Side-chain requirements for a nanobody against a bacterial cupredoxin domain

The target is a cupredoxin domain-containing protein from an Alphaproteobacteria bacterium.

Target sequence: MSKKFAVVLVGMMSVLAVHAQADDMQQIPLHIKDHAFVPAEVKVPADKKFKLVITNDDDNAAEFESSELNREKVVAGHGEITVFIGPLSAGTYGFYDDFHRDTTGKLVAQP

Starting nanobody (VHH), numbered sequentially along the chain: DVQLVESGGGVVQPGGSLRLSCVASGYFFPVKSSGWYRQAPGKEREKVAHIDEGTETLYADSAKGRFTISRDESKNTVYLQMNSLRPEDTAAYYCRAQPNPGMPDYWGQGTLVTVSS

Structure prediction before any mutation:
């Protein structure tokens, strides 16, 4: 005579909160206007990736160029580009416009 | 070793034309972009033309409508066709190739263009 004992287990169902991570990367604006980067000194996060969104408000072609950042991106007049940068160690990183060499700026990476 | 060698410079009268060539030799791989630069005496080097991997081109205002950059990938050669030349176009012209992110850029040694009567 076999008796089957049903053991009732109280199951703990954990609700996992899933966070969307598609938009975690910070976007930092930078403009080119009147042959100048605006702002000329751009504060950026150290040790994190970020997007630099560059808008050329001038009619002429321009460029975001930096050997320190290993980046060279042209932007048409009235164009917009996105440049992915980082992670950067804390410090200062220079950039310039090769189409107008007097036009310079810097990123300042801060913790 | 990758070398870029410019040729086609010379002395030309105002209104004349020249075609510059930049041949890459040694190790070859697809380049992301190429450009032509010039440096006149007493001035900083400036970019005059840009061509990227997808054949998109951009020009300095001083070159627009007169200069044309082109690329022949089968010959590892980048060209600059210069028309309607002016005395202010007198400079040493350099080519630049940017192979891939994280690799050094390559520069030619330059070719001299003199526009004078």
């Amino acid at each position: 005579m076999s008796k089957k004992f049903a053991v009732v287990l109280v199951g703990m169902m954990s609700v996992l909160a899933v966070h969307a991570q598609a938009d975690d990367m910070q976007q930092i604006p930078l403009h080119i206007k009147d042959h100048a980067f605006v702002p000329a000194e751009v504060k950026v996060p150290a040790d994190k990736k970020f997007k630099l969104v560059i808008t050329n408000d001038d009619d002429n072609a321009a460029e975001f160029e930096s050997s320190e950042l290993n980046r060279e991106k042209v932007v048409a007049g009235h164009g917009e580009i996105t440049v992915f940068i980082g992670p950067l160690s804390a410090g200062t990183y220079g950039f310039y416009d090769d189409f107008h060499r007097d036009t310079t700026g810097k990123l300042v990476a801060q913790p | 070793d990758v070398q870029l060698v410019e040729s086609g410079g010379g002395v030309v009268q105002p209104g004349g034309s020249l075609r510059l060539s930049c041949v890459a030799s040694g190790y070859f791989f697809p380049v992301k972009s190429s450009g032509w630069y010039r440096q006149a005496p007493g001035k900083e080097r400036e970019k005059v033309a840009h061509i990227d991997e997808g054949t998109e081109t951009l020009y300095a205002d001083s070159a627009k409508g007169r200069f044309t950059i082109s690329r022949d990938e089968s010959k590892n050669t980048v060209y600059l066709q210069m028309n309607s030349l002016r005395p202010e176009d007198t400079a040493a012209y350099y080519c630049r190739a940017q192979p891939n992110p994280g690799m050094p850029d390559y520069w030619g040694q330059g070719t001299l263009v003199t526009v004078s009567s």

All structures and outcomes described here are model predictions, and none is an experimental measurement.

The first candidate carries S33E in CDR1 and R96E in CDR3. In the starting nanobody, which serves as the baseline, Ser33 grazes target Glu72 and Arg96 forms salt bridges with target Glu65 and Asp98. The pair is predicted to be damaging, and no reliable pose emerges. Both mutations bring negative charge toward an acidic surface, so repulsion is a likely cause.

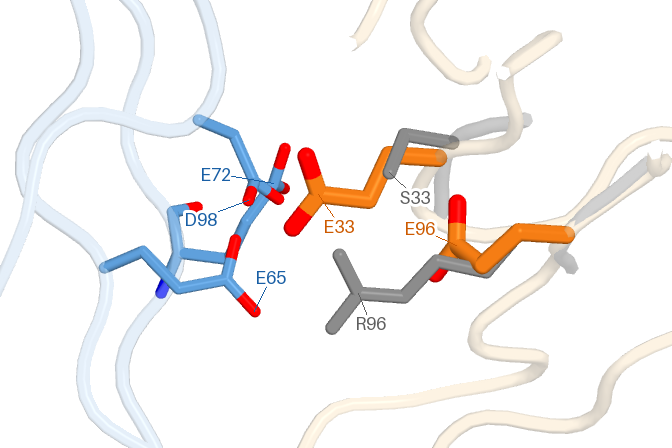
R96E and S33E laid onto the baseline pose near target Glu65, Glu72 and Asp98, with old side chains in gray, new ones in orange and target residues in blue. In every panel, a dashed line is a polar contact in that particular model; the description keeps to bonds found in a majority of the models.

The next candidate combines S33R, L58F and P101S. Besides Ser33, these replace Leu58 of CDR2, which rests against target Ala61, Val74 and Ala76, and Pro101 of CDR3, which has no stable contact. The combination is computed to be unfavorable. With no dependable placement on the target, the fault cannot be assigned to any one mutation.

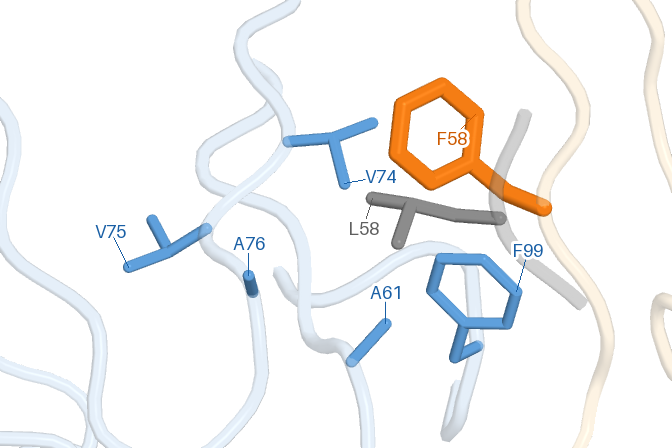
L58F beside target Ala61, Val74, Val75, Ala76 and Phe99.

S33T and L58I make smaller changes, again at the edge of target Glu72 and on the alanine and valine patch. They are predicted to be damaging, and the model cannot settle on a complex. Both new side chains branch at the beta carbon, which may crowd their surroundings despite their similar chemistry.

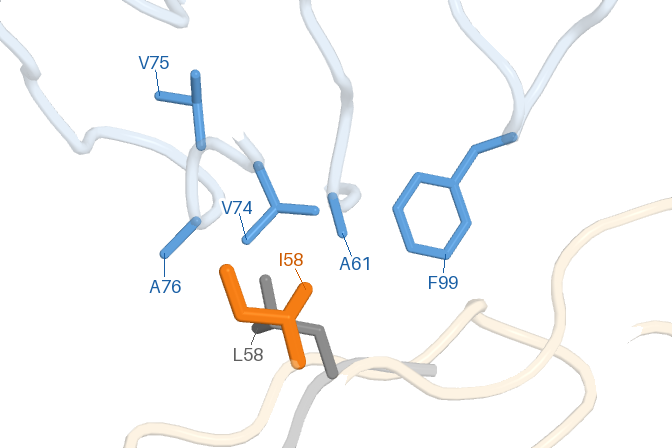
L58I among target Ala61, Val74, Val75, Ala76 and Phe99.

Another candidate pairs S33H with Y59V, the latter replacing a CDR2 tyrosine that only brushes target Ala61 and Phe99. The pair is predicted to be tolerated, without gain, so the baseline stands. His33 and Val59 remain marginal contacts. Nanobody Leu58 gains packing with target Val75 while Gln98 loses its packing with target Glu72. Neither mutated position seems to bear much load in this pose.

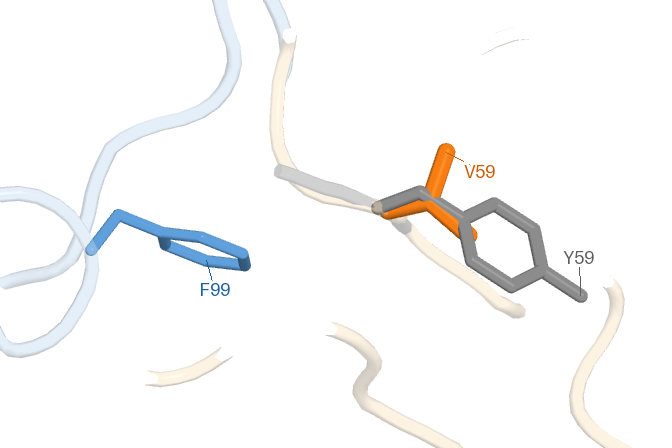
Y59V near target Phe99.

L58E and R96Y replace the leucine on the hydrophobic patch and the arginine that bridges target Glu65 and Asp98. Here the computed effect is unfavorable, and the pose is uncertain. Glutamate is a poor partner for nonpolar side chains, and tyrosine cannot form salt bridges, so either mutation could be responsible.

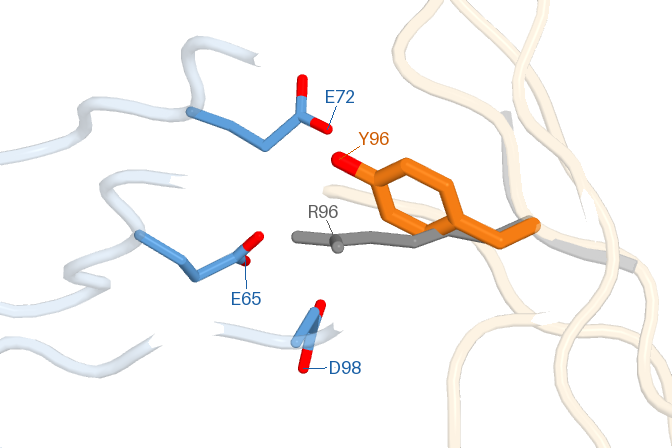
R96Y laid onto the baseline pose, with target Glu65, Glu72 and Asp98.

L58I returns at the patch, now with G102A, which alters a CDR3 glycine lying just within reach of target Asn70. This candidate is predicted to be damaging and has no convincing pose. Isoleucine may fit the patch poorly, or alanine may restrict a loop conformation that glycine allows.

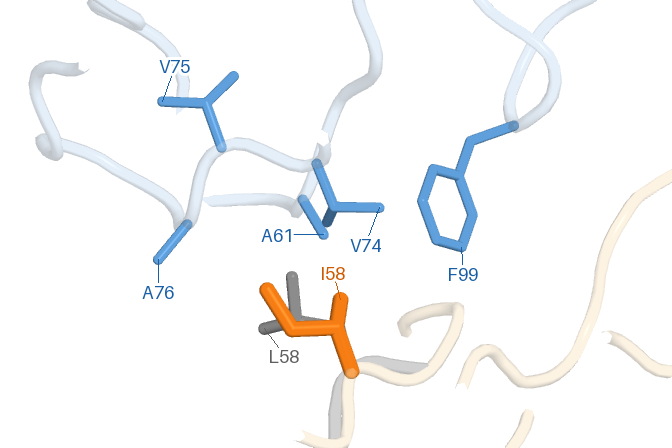
L58I facing target Ala61, Val74, Val75, Ala76 and Phe99.

S33T is next combined with L58F, changing the serine beside target Glu72 and the leucine against target Ala61, Val74 and Ala76. The outcome is computed to be unfavorable, again without a clear binding mode. Both candidates with Phe58 so far also alter position 33, so the ring's own effect is unresolved.

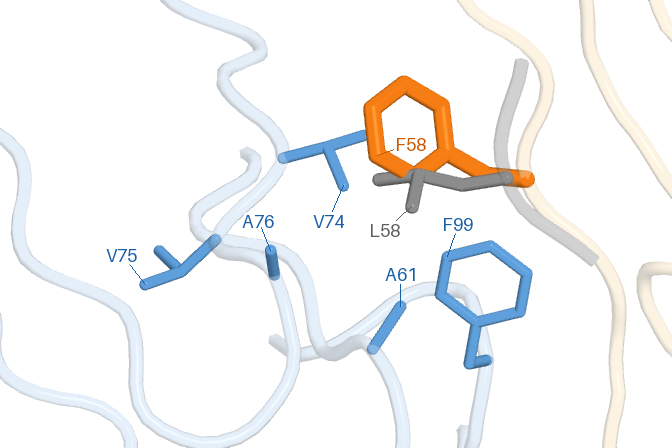
L58F with target Ala61, Val74, Val75, Ala76 and Phe99.

F29V and G102D replace a CDR1 phenylalanine with no lasting target contact and the glycine near target Asn70. Together they are predicted to be damaging, leaving the complex poorly defined. Asp102 adds negative charge near an acidic surface, while the loss of Phe29 might disturb the nanobody's own loop packing.

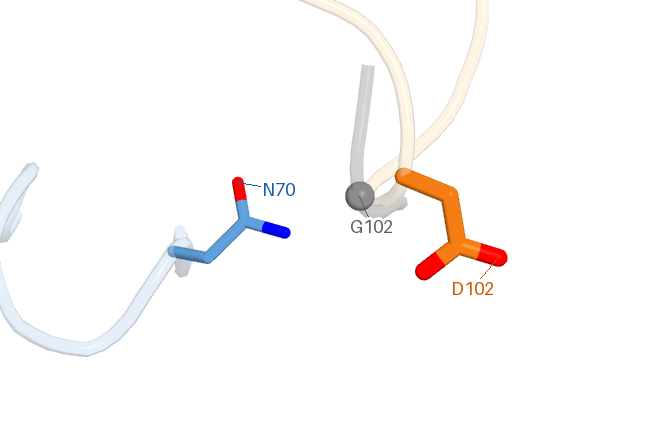
G102D near target Asn70.

Within CDR2, H50Y enlarges a histidine that lies against target Val74, and Y59F removes the hydroxyl from the tyrosine skirting target Ala61 and Phe99. The computed result is unfavorable, with no trustworthy pose. Since position 59 has already accepted valine, crowding by Tyr50 is the more plausible explanation, though it is not tested alone.

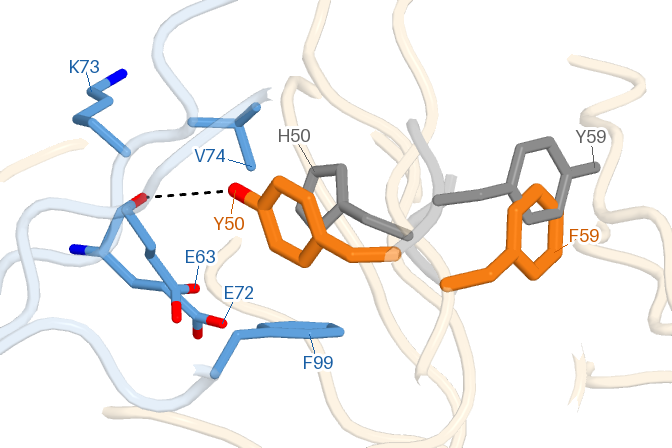
H50Y and Y59F with target Glu63, Glu72, Lys73, Val74 and Phe99.

L58V, Y59F and R96K together change the leucine on the patch, its lightly engaged neighbor and the arginine paired with target Glu65 and Asp98. Although each is conservative, the set is predicted to be damaging, and docking is inconclusive. Lysine preserves the charge, whereas the shorter valine may leave the patch poorly covered.

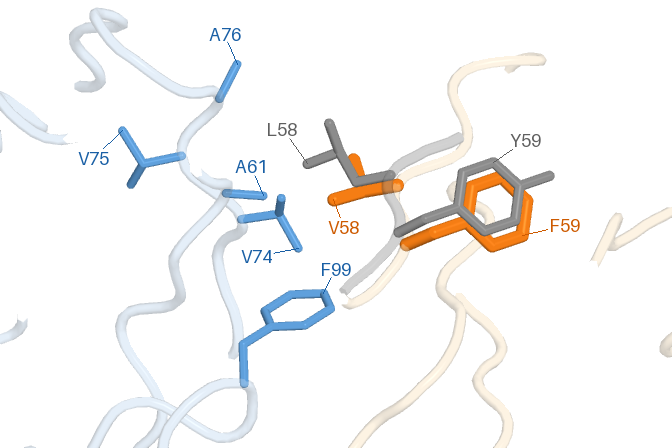
L58V and Y59F beside target Ala61, Val74, Val75, Ala76 and Phe99.

L58I is then paired with R96Q, at the same hydrophobic and salt-bridging sites. The pair is computed to be unfavorable and yields no well-supported complex. Glutamine can donate hydrogen bonds but cannot offset the target's negative charge. Isoleucine has also now fared poorly with three different partners, which casts suspicion on it.

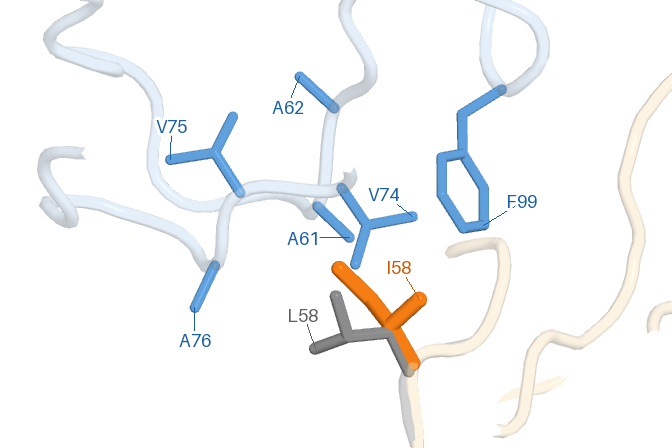
L58I laid onto the baseline pose, with target Ala61, Ala62, Val74, Val75, Ala76 and Phe99.

The following candidate introduces L58Y and D105R. Leu58 covers the patch, while Asp105 of CDR3 sits close to the like-charged target Glu65. This combination is predicted to be advantageous and becomes the baseline. Tyr58 keeps the packing with target Ala61, Val74 and Ala76. Arg105 forms salt bridges with target Glu65 and Glu72, lies against the latter and hydrogen bonds to target Asn70.

Elsewhere, nanobody His50 gains packing with target Glu72 as Gln98 loses it, and nanobody Lys47 gives up a backbone hydrogen bond to target Asp98. Turning repulsion into attraction at position 105 is the likeliest source of the gain, although the tyrosine may contribute.

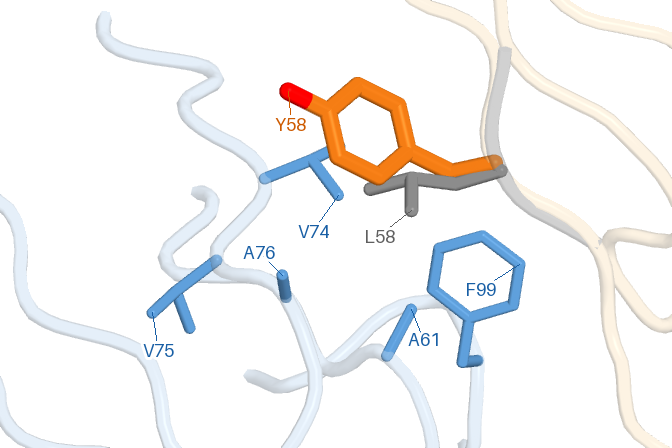
L58Y against target Ala61, Val74, Val75, Ala76 and Phe99.

On this baseline, Y58F removes the hydroxyl from the ring on the patch, while S34A and P99T alter CDR1 and CDR3 residues with no persistent contact. The three are predicted to be tolerated, with little net change, and are not retained. Phe58 packs as tyrosine did, suggesting that the hydroxyl is dispensable, and Ala34 and Thr99 stay unengaged. Nanobody Gln98 and Gly102 gain hydrogen bonds to the backbone of target Asn70, and Pro101 meets target Arg71, without evident benefit.

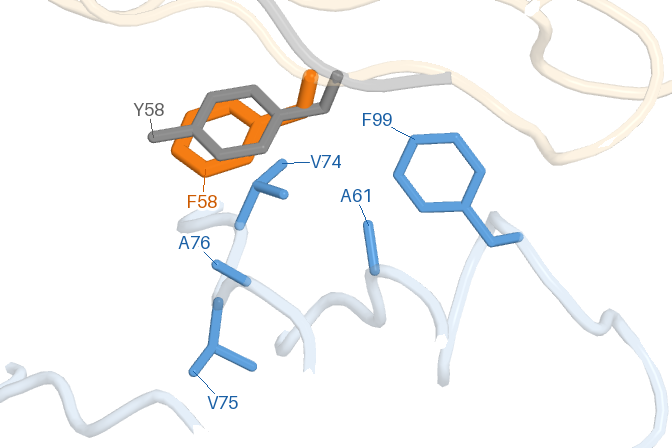
Y58F over target Ala61, Val74, Val75, Ala76 and Phe99.

Y58F is next paired with R96K, changing the ring on the patch and the arginine bridging target Glu65 and Asp98. The pair is computed to be favorable, and both mutations enter the baseline. Phe58 retains the packing, and Lys96 keeps the salt bridges while also reaching target Glu72. The bonds from nanobody Gln98 and Gly102 to target Asn70 reappear, and Arg105 settles against target Glu65. Nanobody Lys47 and His50 lose their salt bridge and packing, respectively, with target Glu72.

Because Phe58 and the Asn70 bonds also occur in the preceding, neutral candidate, lysine's fit among the carboxylates is the more likely explanation. R96K and Phe58 each appeared in unfavorable candidates that still had Asp105, so their value may depend on context.

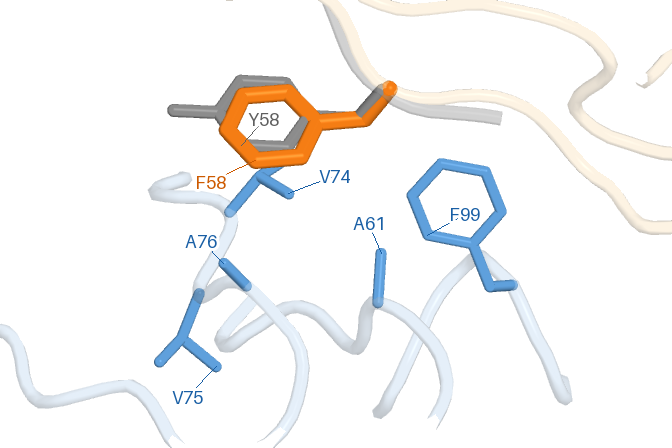
Y58F alongside target Ala61, Val74, Val75, Ala76 and Phe99.

The next mutations are S33T, P101I and M103P. Ser33 now hydrogen bonds to target Glu72, Pro101 grazes target Asn70 and Arg71, and Met103 of CDR3 grazes Asn70. The set is predicted to be damaging. Thr33 makes only faint contact, and Ile101 and Pro103 make no consistent contact. Nanobody Gln98 and Gly102 lose their bonds to target Asn70, and Arg105 its bond to target Ser67.

New contacts from nanobody Lys47, Asp61 and Arg105 to target Glu72, Asn60 and the Arg71 backbone, respectively, do not compensate. Moving a proline may reshape CDR3, and the lost bond at position 33 may add to the cost.

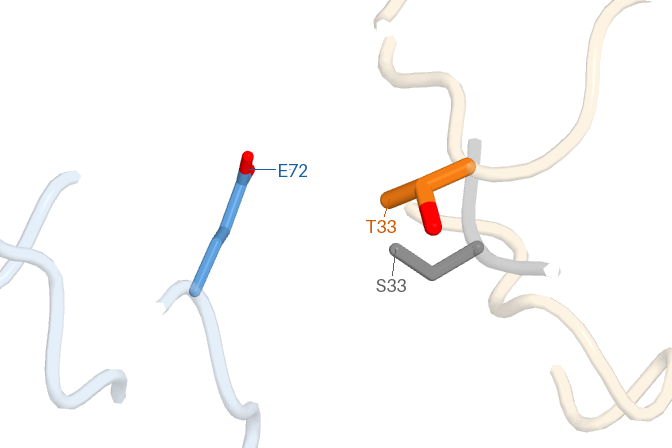
S33T beside target Glu72.

H50K and K96N replace the histidine against target Val74 and the lysine bridging target Glu65, Glu72 and Asp98. They are computed to be strongly unfavorable, with no credible pose. Asparagine is short and neutral, and a lysine at position 50 apparently cannot make up for the lost charge, or causes trouble of its own.

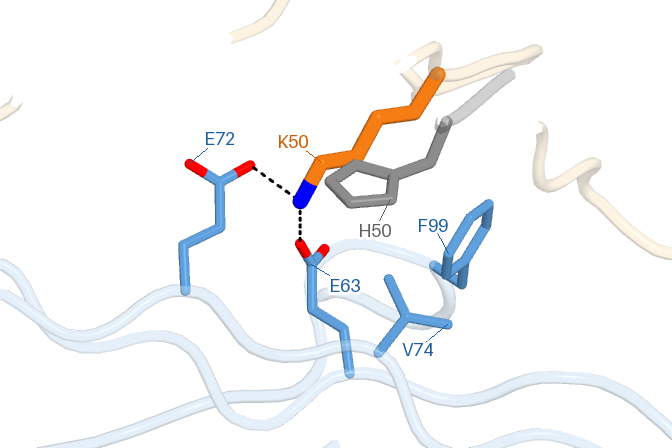
H50K near target Glu63, Glu72, Val74 and Phe99.

K96L changes the same salt-bridging lysine, while M103Q alters the methionine at the fringe of target Asn70. This candidate is predicted to be severely damaging, and its placement is unresolved. Leucine would leave the clustered carboxylates without a nearby partner, consistent with the poor showing of every candidate lacking a positive charge at position 96.

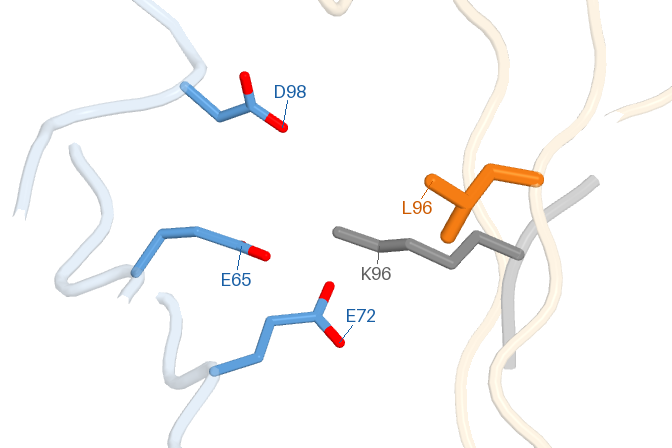
K96L with target Glu65, Glu72 and Asp98.

S33N, Y59L and P101Q replace the serine bonded to target Glu72, the tyrosine brushing target Phe99 and the proline near target Asn70 and Arg71. The combination is predicted to be advantageous and is carried forward as the baseline. Asn33 hydrogen bonds to the backbone of target Glu72, while Leu59 and Gln101 only skim target Phe99 and Arg71. Glu72 also gains a hydrogen bond from nanobody Tyr37, a salt bridge from Lys47 and packing from His50. Fuller engagement of this glutamate may explain the gain, but no single mutation can be credited.

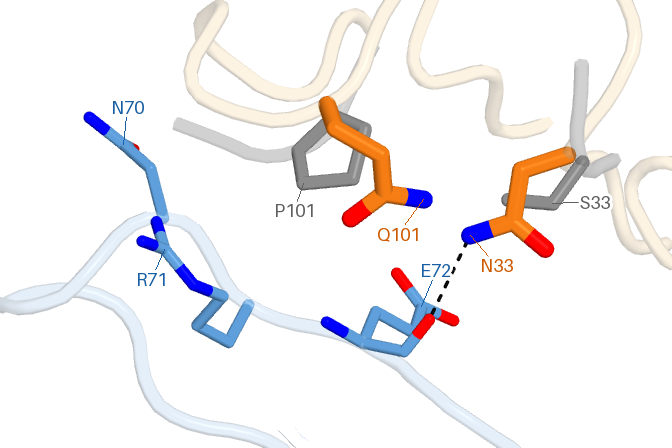
P101Q and S33N with target Asn70, Arg71 and Glu72.

Another candidate carries E53R, P104S and R105T. Glu53 in CDR2 has no regular contact, and Pro104 in CDR3 grazes target Asn70. Arg105 bridges target Glu65 and Glu72, hydrogen bonds to Ser67 and packs against Glu65 and Ser67. The computed effect is strongly unfavorable. Arg53 and Ser104 do not engage the target, and Thr105 only just reaches Glu72. Losing the Arg105 network is the probable cause, and positive charge away from the interface appears to be no substitute.

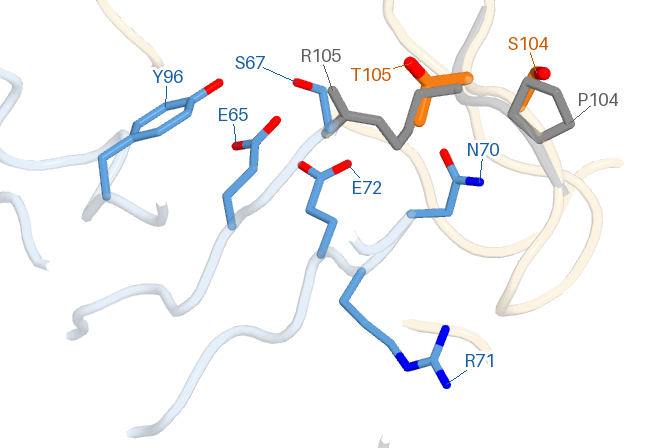
R105T and P104S with target Glu65, Ser67, Asn70, Arg71, Glu72 and Tyr96.

The best design overall carries S33N, L58F, Y59L, R96K, P101Q and D105R. It is predicted to be far more favorable than the starting nanobody, although its modelled interface is only moderately certain.

Final nanobody sequence: DVQLVESGGGVVQPGGSLRLSCVASGYFFPVKNSGWYRQAPGKEREKVAHIDEGTETFLADSAKGRFTISRDESKNTVYLQMNSLRPEDTAAYYCKAQPNQGMPRYWGQGTLVTVSS

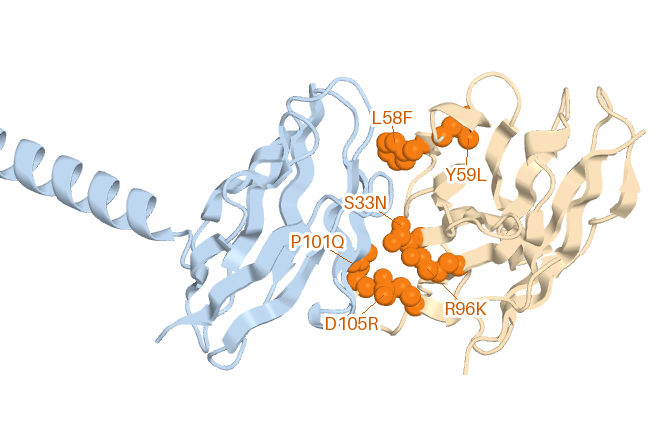
The whole final complex, with the target in pale blue, the nanobody in pale orange and side chains that differ from the start as orange spheres.

Above all, the predictions favor positive side chains that reach the target's acidic cluster of Glu63, Glu65, Glu72 and Asp98. Nanobody Lys96 and Arg105 supply this charge from CDR3 and Lys47 from the framework, supported by hydrogen bonds from Tyr37. The target's Ala61, Val74 and Ala76 patch is suited by an aromatic ring at position 58, at least when Arg105 is present, with nanobody His50 kept beside it. Polar side chains at positions 33 and 98, here asparagine and glutamine, can bond to the backbone of target Glu72 and Asn70. Position 59 is peripheral and accepts valine or leucine.

The predictions argue against neutral or acidic residues at positions 96 and 105. More tentatively, since mutations are always tested in combination, they disfavor isoleucine, valine or glutamate at 58, threonine at 33, and replacement of His50 or Gly102.